# Fitting a minibinder to a MarR family regulator

How can a small protein cover greasy side chains while accommodating the charges beside them? This site on a MarR family transcriptional regulator mixes leucines and aromatic rings with lysine, arginine, glutamate and a glycine-rich loop.

Target sequence: MRDQFPFAVARVTRRWRKLLDERLKDLGVTQARWTTMVYLQKGGEGLTQRELARLMAIENPTLVRLLDSLEEQGLIERRPCPNDRRARRLHLTPDGTEFMNVLTERAAKLREEMLAGISDEEIEGAVAVFHKIMENAERQK

Starting 83-residue binder: SREKRARLARMFSELLDDFERAAEAAERASGGERERAVEDLKQALADIADFLFAAFMIVPADEEPELQRRFIRLLRRYIPIRQ

Co-folded model of the target and the binder:
Amino acid sequence: MRDQFPFAVARVTRRWRKLLDERLKDLGVTQARWTTMVYLQKGGEGLTQRELARLMAIENPTLVRLLDSLEEQGLIERRPCPNDRRARRLHLTPDGTEFMNVLTERAAKLREEMLAGISDEEIEGAVAVFHKIMENAERQK
Amino acid sequence: SREKRARLARMFSELLDDFERAAEAAERASGGERERAVEDLKQALADIADFLFAAFMIVPADEEPELQRRFIRLLRRYIPIRQ
Repeated sequence: MRDQFPFAVARVTRRWRKLLDERLKDLGVTQARWTTMVYLQKGGEGLTQRELARLMAIENPTLVRLLDSLEEQGLIERRPCPNDRRARRLHLTPDGTEFMNVLTERAAKLREEMLAGISDEEIEGAVAVFHKIMENAERQK
Repeated sequence: SREKRARLARMFSELLDDFERAAEAAERASGGERERAVEDLKQALADIADFLFAAFMIVPADEEPELQRRFIRLLRRYIPIRQ
């Protein structure tokens, strides 16, 4: 069982992500674009482009193209910073916020389907195991 | 559900503590120690990125505004220093 554990983690993660992307395809936004929206919302509106690129671990030119596409779709906007005339901060537009509401709802529905038939106690136990694994990983630094 | 949010908030807070410690170590480090400290800082940020995406997949729409604000402050204070 311990030998199978890393393989099981990898398979679940990959399959879950694929299913979510399939559930979002009708929204007309590529996986790279909706992923960018997730990081902007979860990392905090007001992030600069450079900060977001660092959070996402992608190159600045790659992010510029994604942001230009998202801005063209009306999902984000760049706002000037009053205290730093050279910085622009990224925000969701009202359409962007509505997009994230739909994305969040579909992610929640997929989560409930993926966790169906699994008790709260089993889920809590699994999360506790992952927490201990992460603690062990921190000790290797 | 409140207990689940509390656990996730504690995880986020711990990751932010780790990020701050790594940033302070990189600020103090010199010579070869700086390269290791900068790599540790990059790893701490990657852990936060992984957590944020995973939290979206597991518990979407739940936000911790105060922890988000702390995260942004840490990024702005330390990212330019660790270039």

All structures and binding effects here are computed, so however plausible, they remain unmeasured. Every change is made in the binder, and each variant is compared with the reference, the best design so far.

## Glutamine 43 to phenylalanine, alanine 49 to glycine, leucine 52 to arginine

In binder helix 2, Gln43 grazes target Lys141, Ala49 meets target Leu55, and Leu52 contacts target Lys42 and Leu55. Would you expect these changes to destabilise the complex?

Result: Yes, it is likely destabilised. No reliable pose emerges to show which change is responsible.

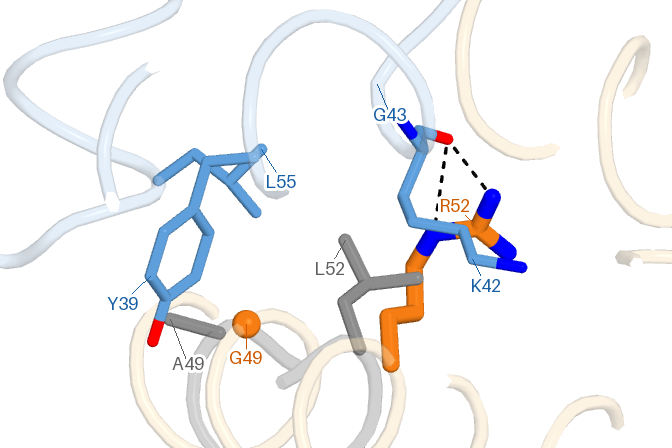
Leucine 52 to arginine and alanine 49 to glycine (old gray, new orange), with target Tyr39, Lys42 and Leu55 (blue). Throughout, dashed lines are the polar contacts of just the one model drawn; the text counts only contacts that most of the models share.

## Aspartate 18 to glutamate, alanine 49 to leucine, alanine 61 to isoleucine

Binder Asp18, in helix 1, lies near the similarly charged target Glu138. Binder Ala49 meets target Leu55, and loop residue Ala61 brushes target Lys42 and Thr104. Would this variant lose grip?

Result: Yes, its predicted grip loosens. Its placement is too uncertain to explain why.

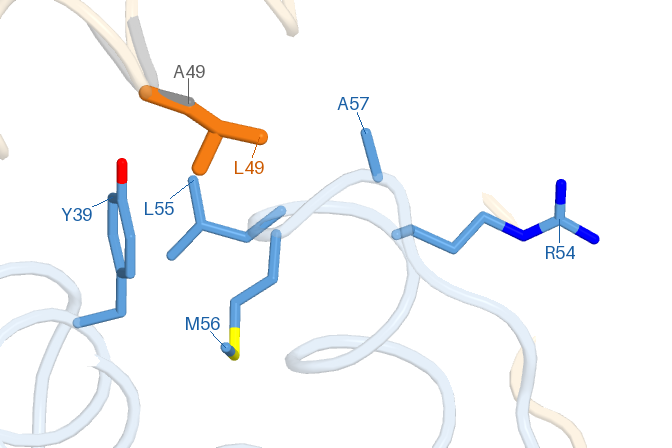
Alanine 49 to leucine, overlaid on the reference pose near target Tyr39 and Leu55.

## Proline 60 to valine

Binder loop residue Pro60 rests against target Thr104. Which binds more tightly, variant or reference?

Result: The reference is predicted to. The variant has no dependable pose, perhaps because proline's ring helps shape the loop.

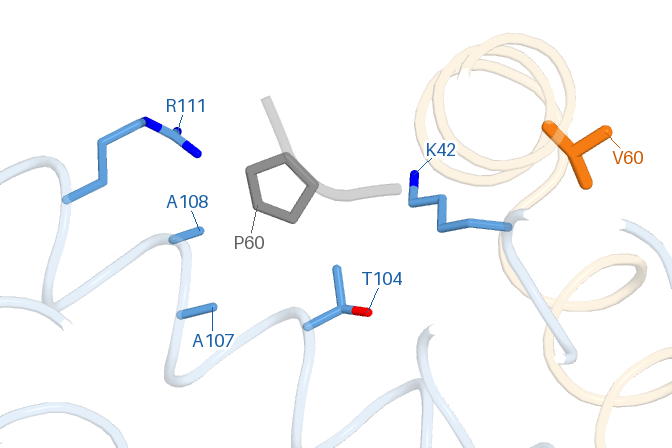
Proline 60 to valine, overlaid on the reference pose near target Thr104.

## Alanine 61 to glycine

Binder Ala61 only skims target Lys42 and Thr104. Does removing its methyl group make a stronger binder or a weaker one?

Result: A far stronger predicted binder, which becomes the reference. Gly61 makes a backbone hydrogen bond to target Lys42, and binder Leu52 gains contact with target Tyr39. Glycine's small size and flexibility may let the loop settle closer.

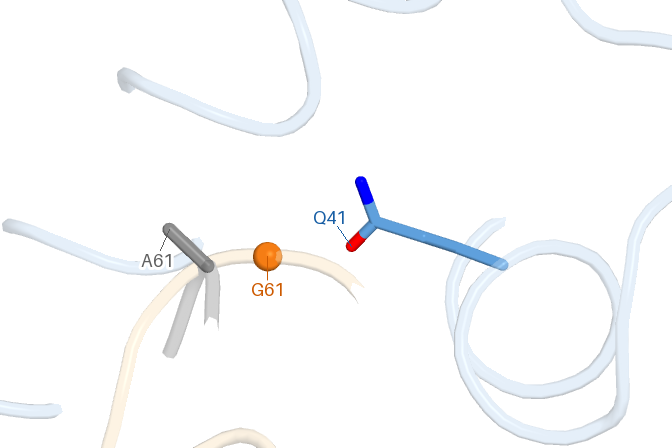
Alanine 61 to glycine near target Gln41, with the earlier binder overlaid on the variant's pose.

## Arginine 82 to leucine

Binder Arg82, in helix 3, has no lasting target contact. Would you expect leucine to destabilise the complex?

Result: No, it is likely stabilised, and the change is kept. Leu82 lies against target Arg54 and makes a backbone hydrogen bond to it. A neutral side chain probably approaches that positive charge more easily.

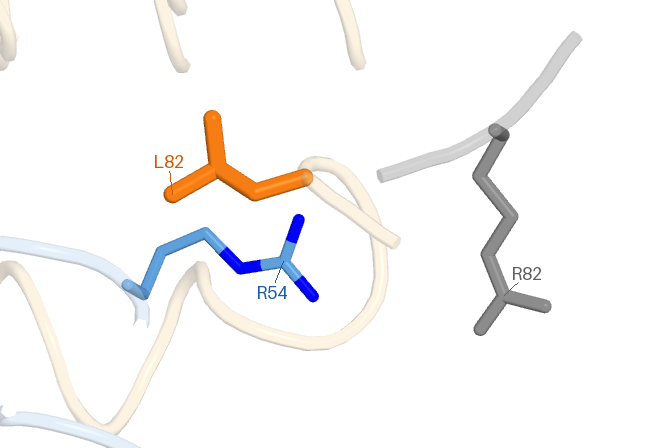
Arginine 82 to leucine near target Arg54, with the earlier binder overlaid on the variant's pose.

## Glycine 61 to threonine

Binder Gly61 has a backbone hydrogen bond to target Lys42. Would threonine loosen the grip?

Result: Yes, the modelled grip loosens. That bond disappears and Thr61 merely grazes target Thr104, suggesting that a side chain hinders the loop's fit.

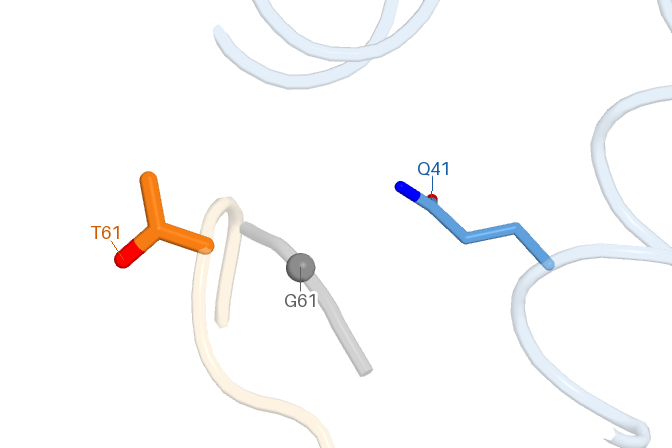
Glycine 61 to threonine, beside target Gln41.

## Methionine 57 to alanine

Binder Met57, in helix 2, contacts target Ala107. Does the variant or the reference bind more tightly?

Result: The reference, by a wide predicted margin. Binder Ala57 has a backbone hydrogen bond to target Arg111 but loses the Ala107 contact. Methionine's long side chain probably fills space that alanine leaves empty.

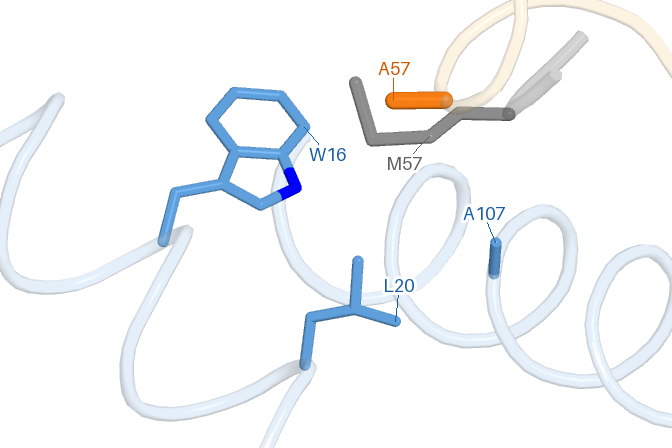
Methionine 57 to alanine, among target Trp16, Leu20 and Ala107.

## Alanine 55 to tyrosine

Binder Ala55, in helix 2, scarcely reaches target Lys42. Is this variant stronger or weaker?

Result: Weaker, by prediction. Tyr55 presses against target Lys42, but binder Glu63 loses its packing there, and binder Leu52 leaves target Tyr39. The ring may displace more useful contacts.

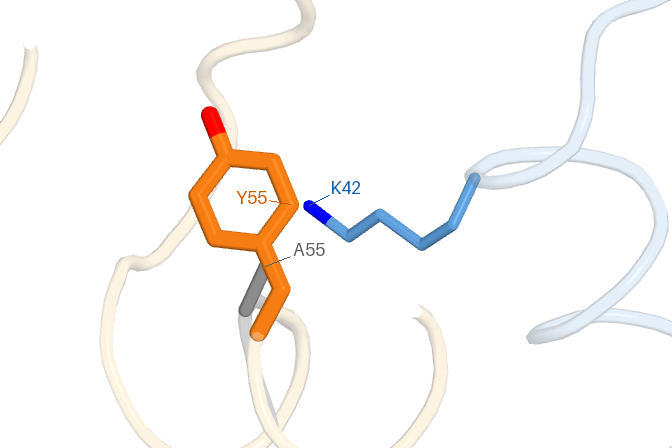
Alanine 55 to tyrosine, beside target Lys42.

## Alanine 49 to arginine, aspartate 62 to proline, glutamate 63 to leucine

Binder Ala49 now contacts target Tyr39. In the binder's loop, Asp62 sits near target Glu45, and Glu63 forms a salt bridge with target Lys42. Should these changes destabilise the complex?

Result: No, it is likely stabilised, and all three carry forward. Arg49 spans target Tyr39, Leu55 and Met56, hydrogen bonding to the Leu55 backbone. Pro62 brushes target Gln41, and Leu63 rests on target Lys42. Broader packing and reduced charge repulsion may both contribute.

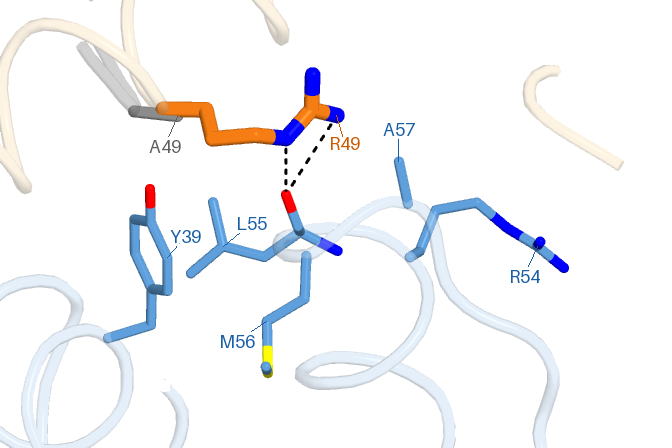
Alanine 49 to arginine, among target Tyr39, Leu55 and Met56.

## Arginine 49 to aspartate

Binder Arg49 reaches across target Tyr39, Leu55 and Met56. Would aspartate cost the binder grip?

Result: Yes, its predicted grip loosens greatly. Asp49 keeps only target Tyr39, albeit with a hydrogen bond. It seems too short to span the patch.

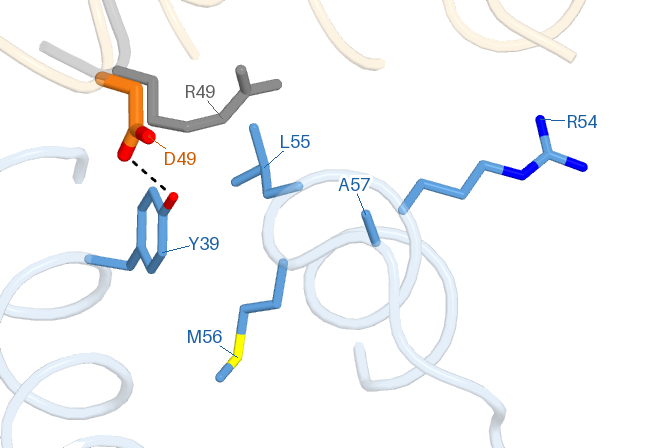
Arginine 49 to aspartate, among target Tyr39, Leu55 and Met56.

## Leucine 45 to alanine, alanine 55 to proline, phenylalanine 71 to tyrosine

In binder helix 2, Leu45 contacts target Arg54 and Ala55 skims target Lys42. In helix 3, Phe71 covers target Gly43 and Leu55. Which design holds more tightly?

Result: The reference, by a large computed margin. The pose shifts: Ala45 loses steady contact, Pro55 meets target Trp16 and Arg17, and Tyr71 retains only target Leu55. Proline may distort the helix, though its effect is not isolated.

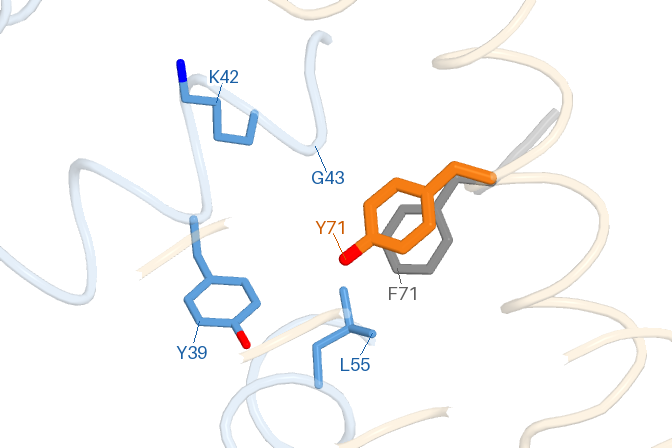
Phenylalanine 71 to tyrosine, near target Gly43 and Leu55.

## Phenylalanine 53 to proline

Binder Phe53, in helix 2, nestles among target Arg17, Leu20, Trp34 and Tyr39. Does proline strengthen or weaken binding?

Result: Predicted binding weakens. Pro53 reaches only target Tyr39. Losing the aromatic ring probably leaves this patch poorly covered, and proline may also strain the helix.

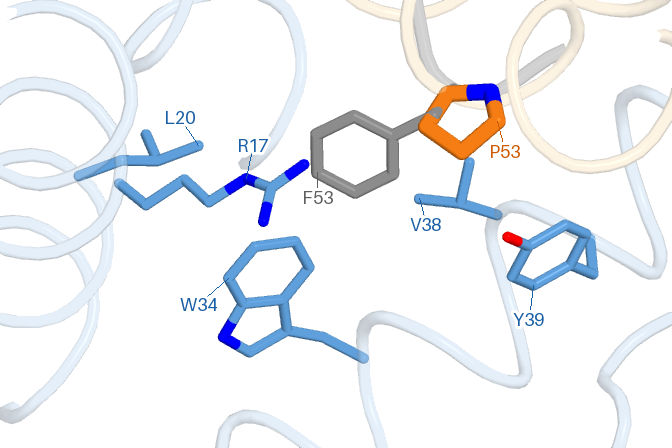
Phenylalanine 53 to proline, among target Leu20, Trp34 and Tyr39.

## Alanine 55 to lysine, leucine 63 to isoleucine, glutamine 68 to aspartate

Binder Ala55 grazes target Lys42, where binder Leu63 rests. Binder Gln68, in helix 3, hydrogen bonds to the backbone of target Gln41 and Lys42. Would you expect a less stable complex?

Result: Yes, likely far less stable. Lys55 hardly reaches target Gln41, Ile63 has no steady partner, and Asp68 contacts target Lys42 but bonds to the Gly43 backbone instead. Glutamine's lost bonds may matter, though any of the changes could contribute.

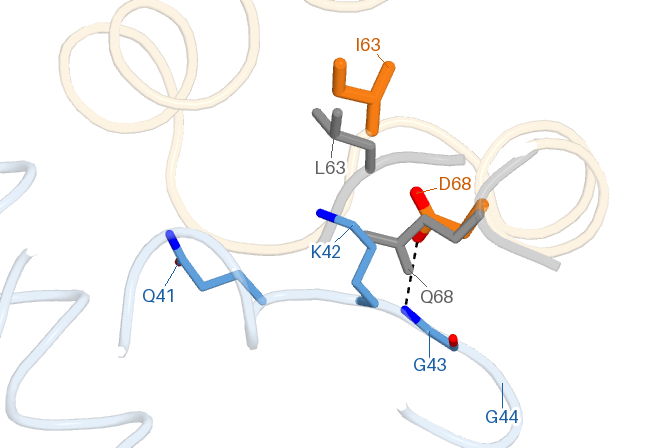
Glutamine 68 to aspartate and leucine 63 to isoleucine, near target Gln41, Lys42 and Gly43.

## Leucine 75 to phenylalanine, arginine 76 to phenylalanine, isoleucine 79 to histidine

All three sit in binder helix 3 against target Glu51. Arg76 forms a salt bridge with it and bonds to the target's Gly46 backbone, while Ile79 also meets target Arg50 and Arg54. Would the grip slacken?

Result: Yes, the predicted grip slackens sharply. Phe76 still touches target Glu51 but makes neither polar interaction, a plausible part of the cost. Phe75 moves to target Arg54 and Leu55, and His79 keeps only Arg54.

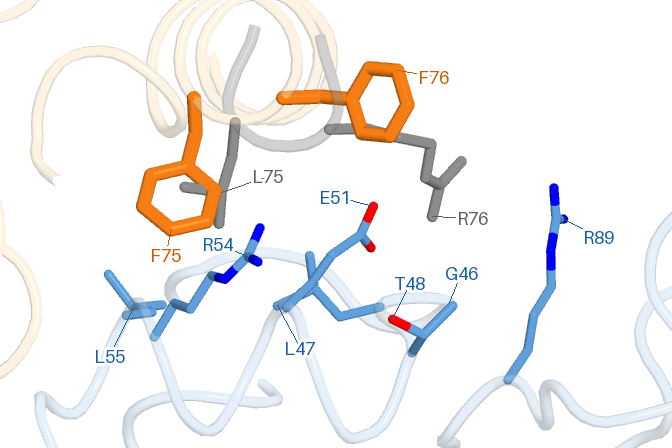
Arginine 76 and leucine 75 each to phenylalanine, near target Gly46, Glu51 and Arg54.

## Phenylalanine 53 to tryptophan, phenylalanine 56 to isoleucine, isoleucine 58 to valine

In binder helix 2, Phe53 contacts target Arg17, Leu20, Trp34 and Tyr39. Phe56 covers a broad patch including target Val38, Leu103 and Ala107, and Ile58 brushes target Arg111. Which binds more tightly, variant or reference?

Result: Neither; they look equivalent in prediction, so the reference stays. Trp53 loses target Trp34, Ile56 covers less of its patch, and Val58 still brushes target Arg111. Staying hydrophobic may preserve enough packing.

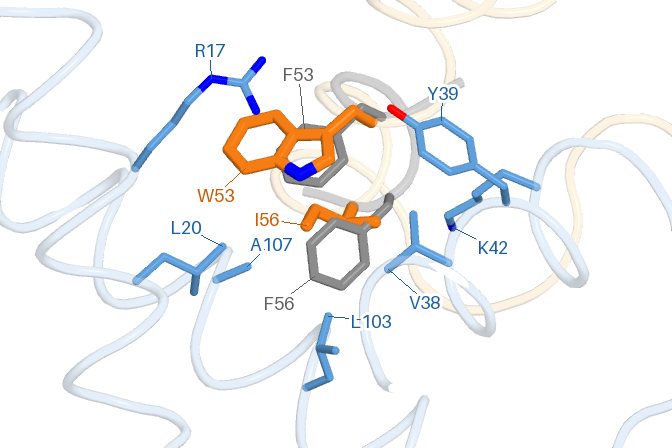
Phenylalanine 56 to isoleucine and phenylalanine 53 to tryptophan, among target Leu20, Val38, Tyr39 and Leu103.

## Leucine 63 to phenylalanine

Binder Leu63 leans on target Lys42. Does phenylalanine make a stronger binder or a weaker one?

Result: Neither; predicted binding is about equal, and leucine stays. Phe63 also rests on Lys42, whose hydrocarbon stem apparently suits either residue.

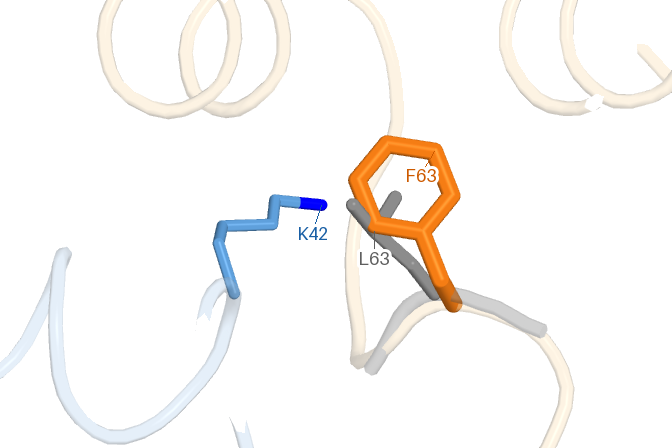
Leucine 63 to phenylalanine, beside target Lys42.

## What does this target want from a binder?

The best design overall carries Arg49, Gly61, Pro62, Leu63 and Leu82, and is predicted to bind far better than the start.

Final sequence: SREKRARLARMFSELLDDFERAAEAAERASGGERERAVEDLKQALADIRDFLFAAFMIVPGPLEPELQRRFIRLLRRYIPILQ

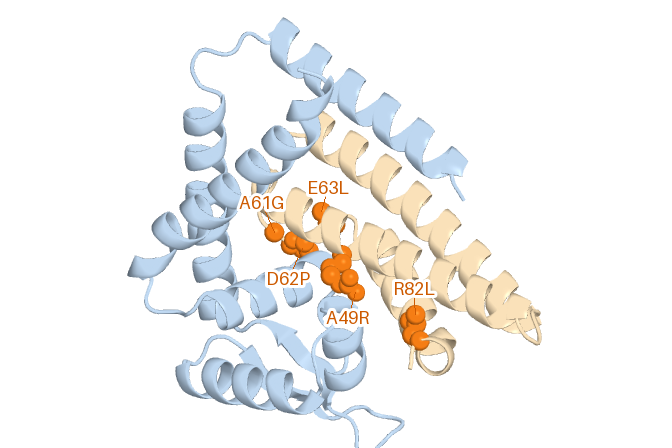
The final complex, with the target pale blue, the binder pale orange and side chains that differ from the start as orange spheres.

The predictions favor a hydrophobic face on binder helix 2, built from Leu52, Phe53, Phe56 and Met57, with some tolerance for combined hydrophobic swaps at 53 and 56. Beside it, they favor arginine's long reach at 49. In the binder's loop, they prefer proline at 60 and glycine at 61, with leucine or phenylalanine at 63.

On binder helix 3, they favor leucine over arginine at 82, against target Arg54. They also support keeping binder Gln68 and Arg76 for their bonds to the target's backbone and Glu51, though that evidence comes from grouped changes.

They argue against proline within helix 2, tyrosine at 55, and short side chains such as aspartate at 49 or alanine at 57.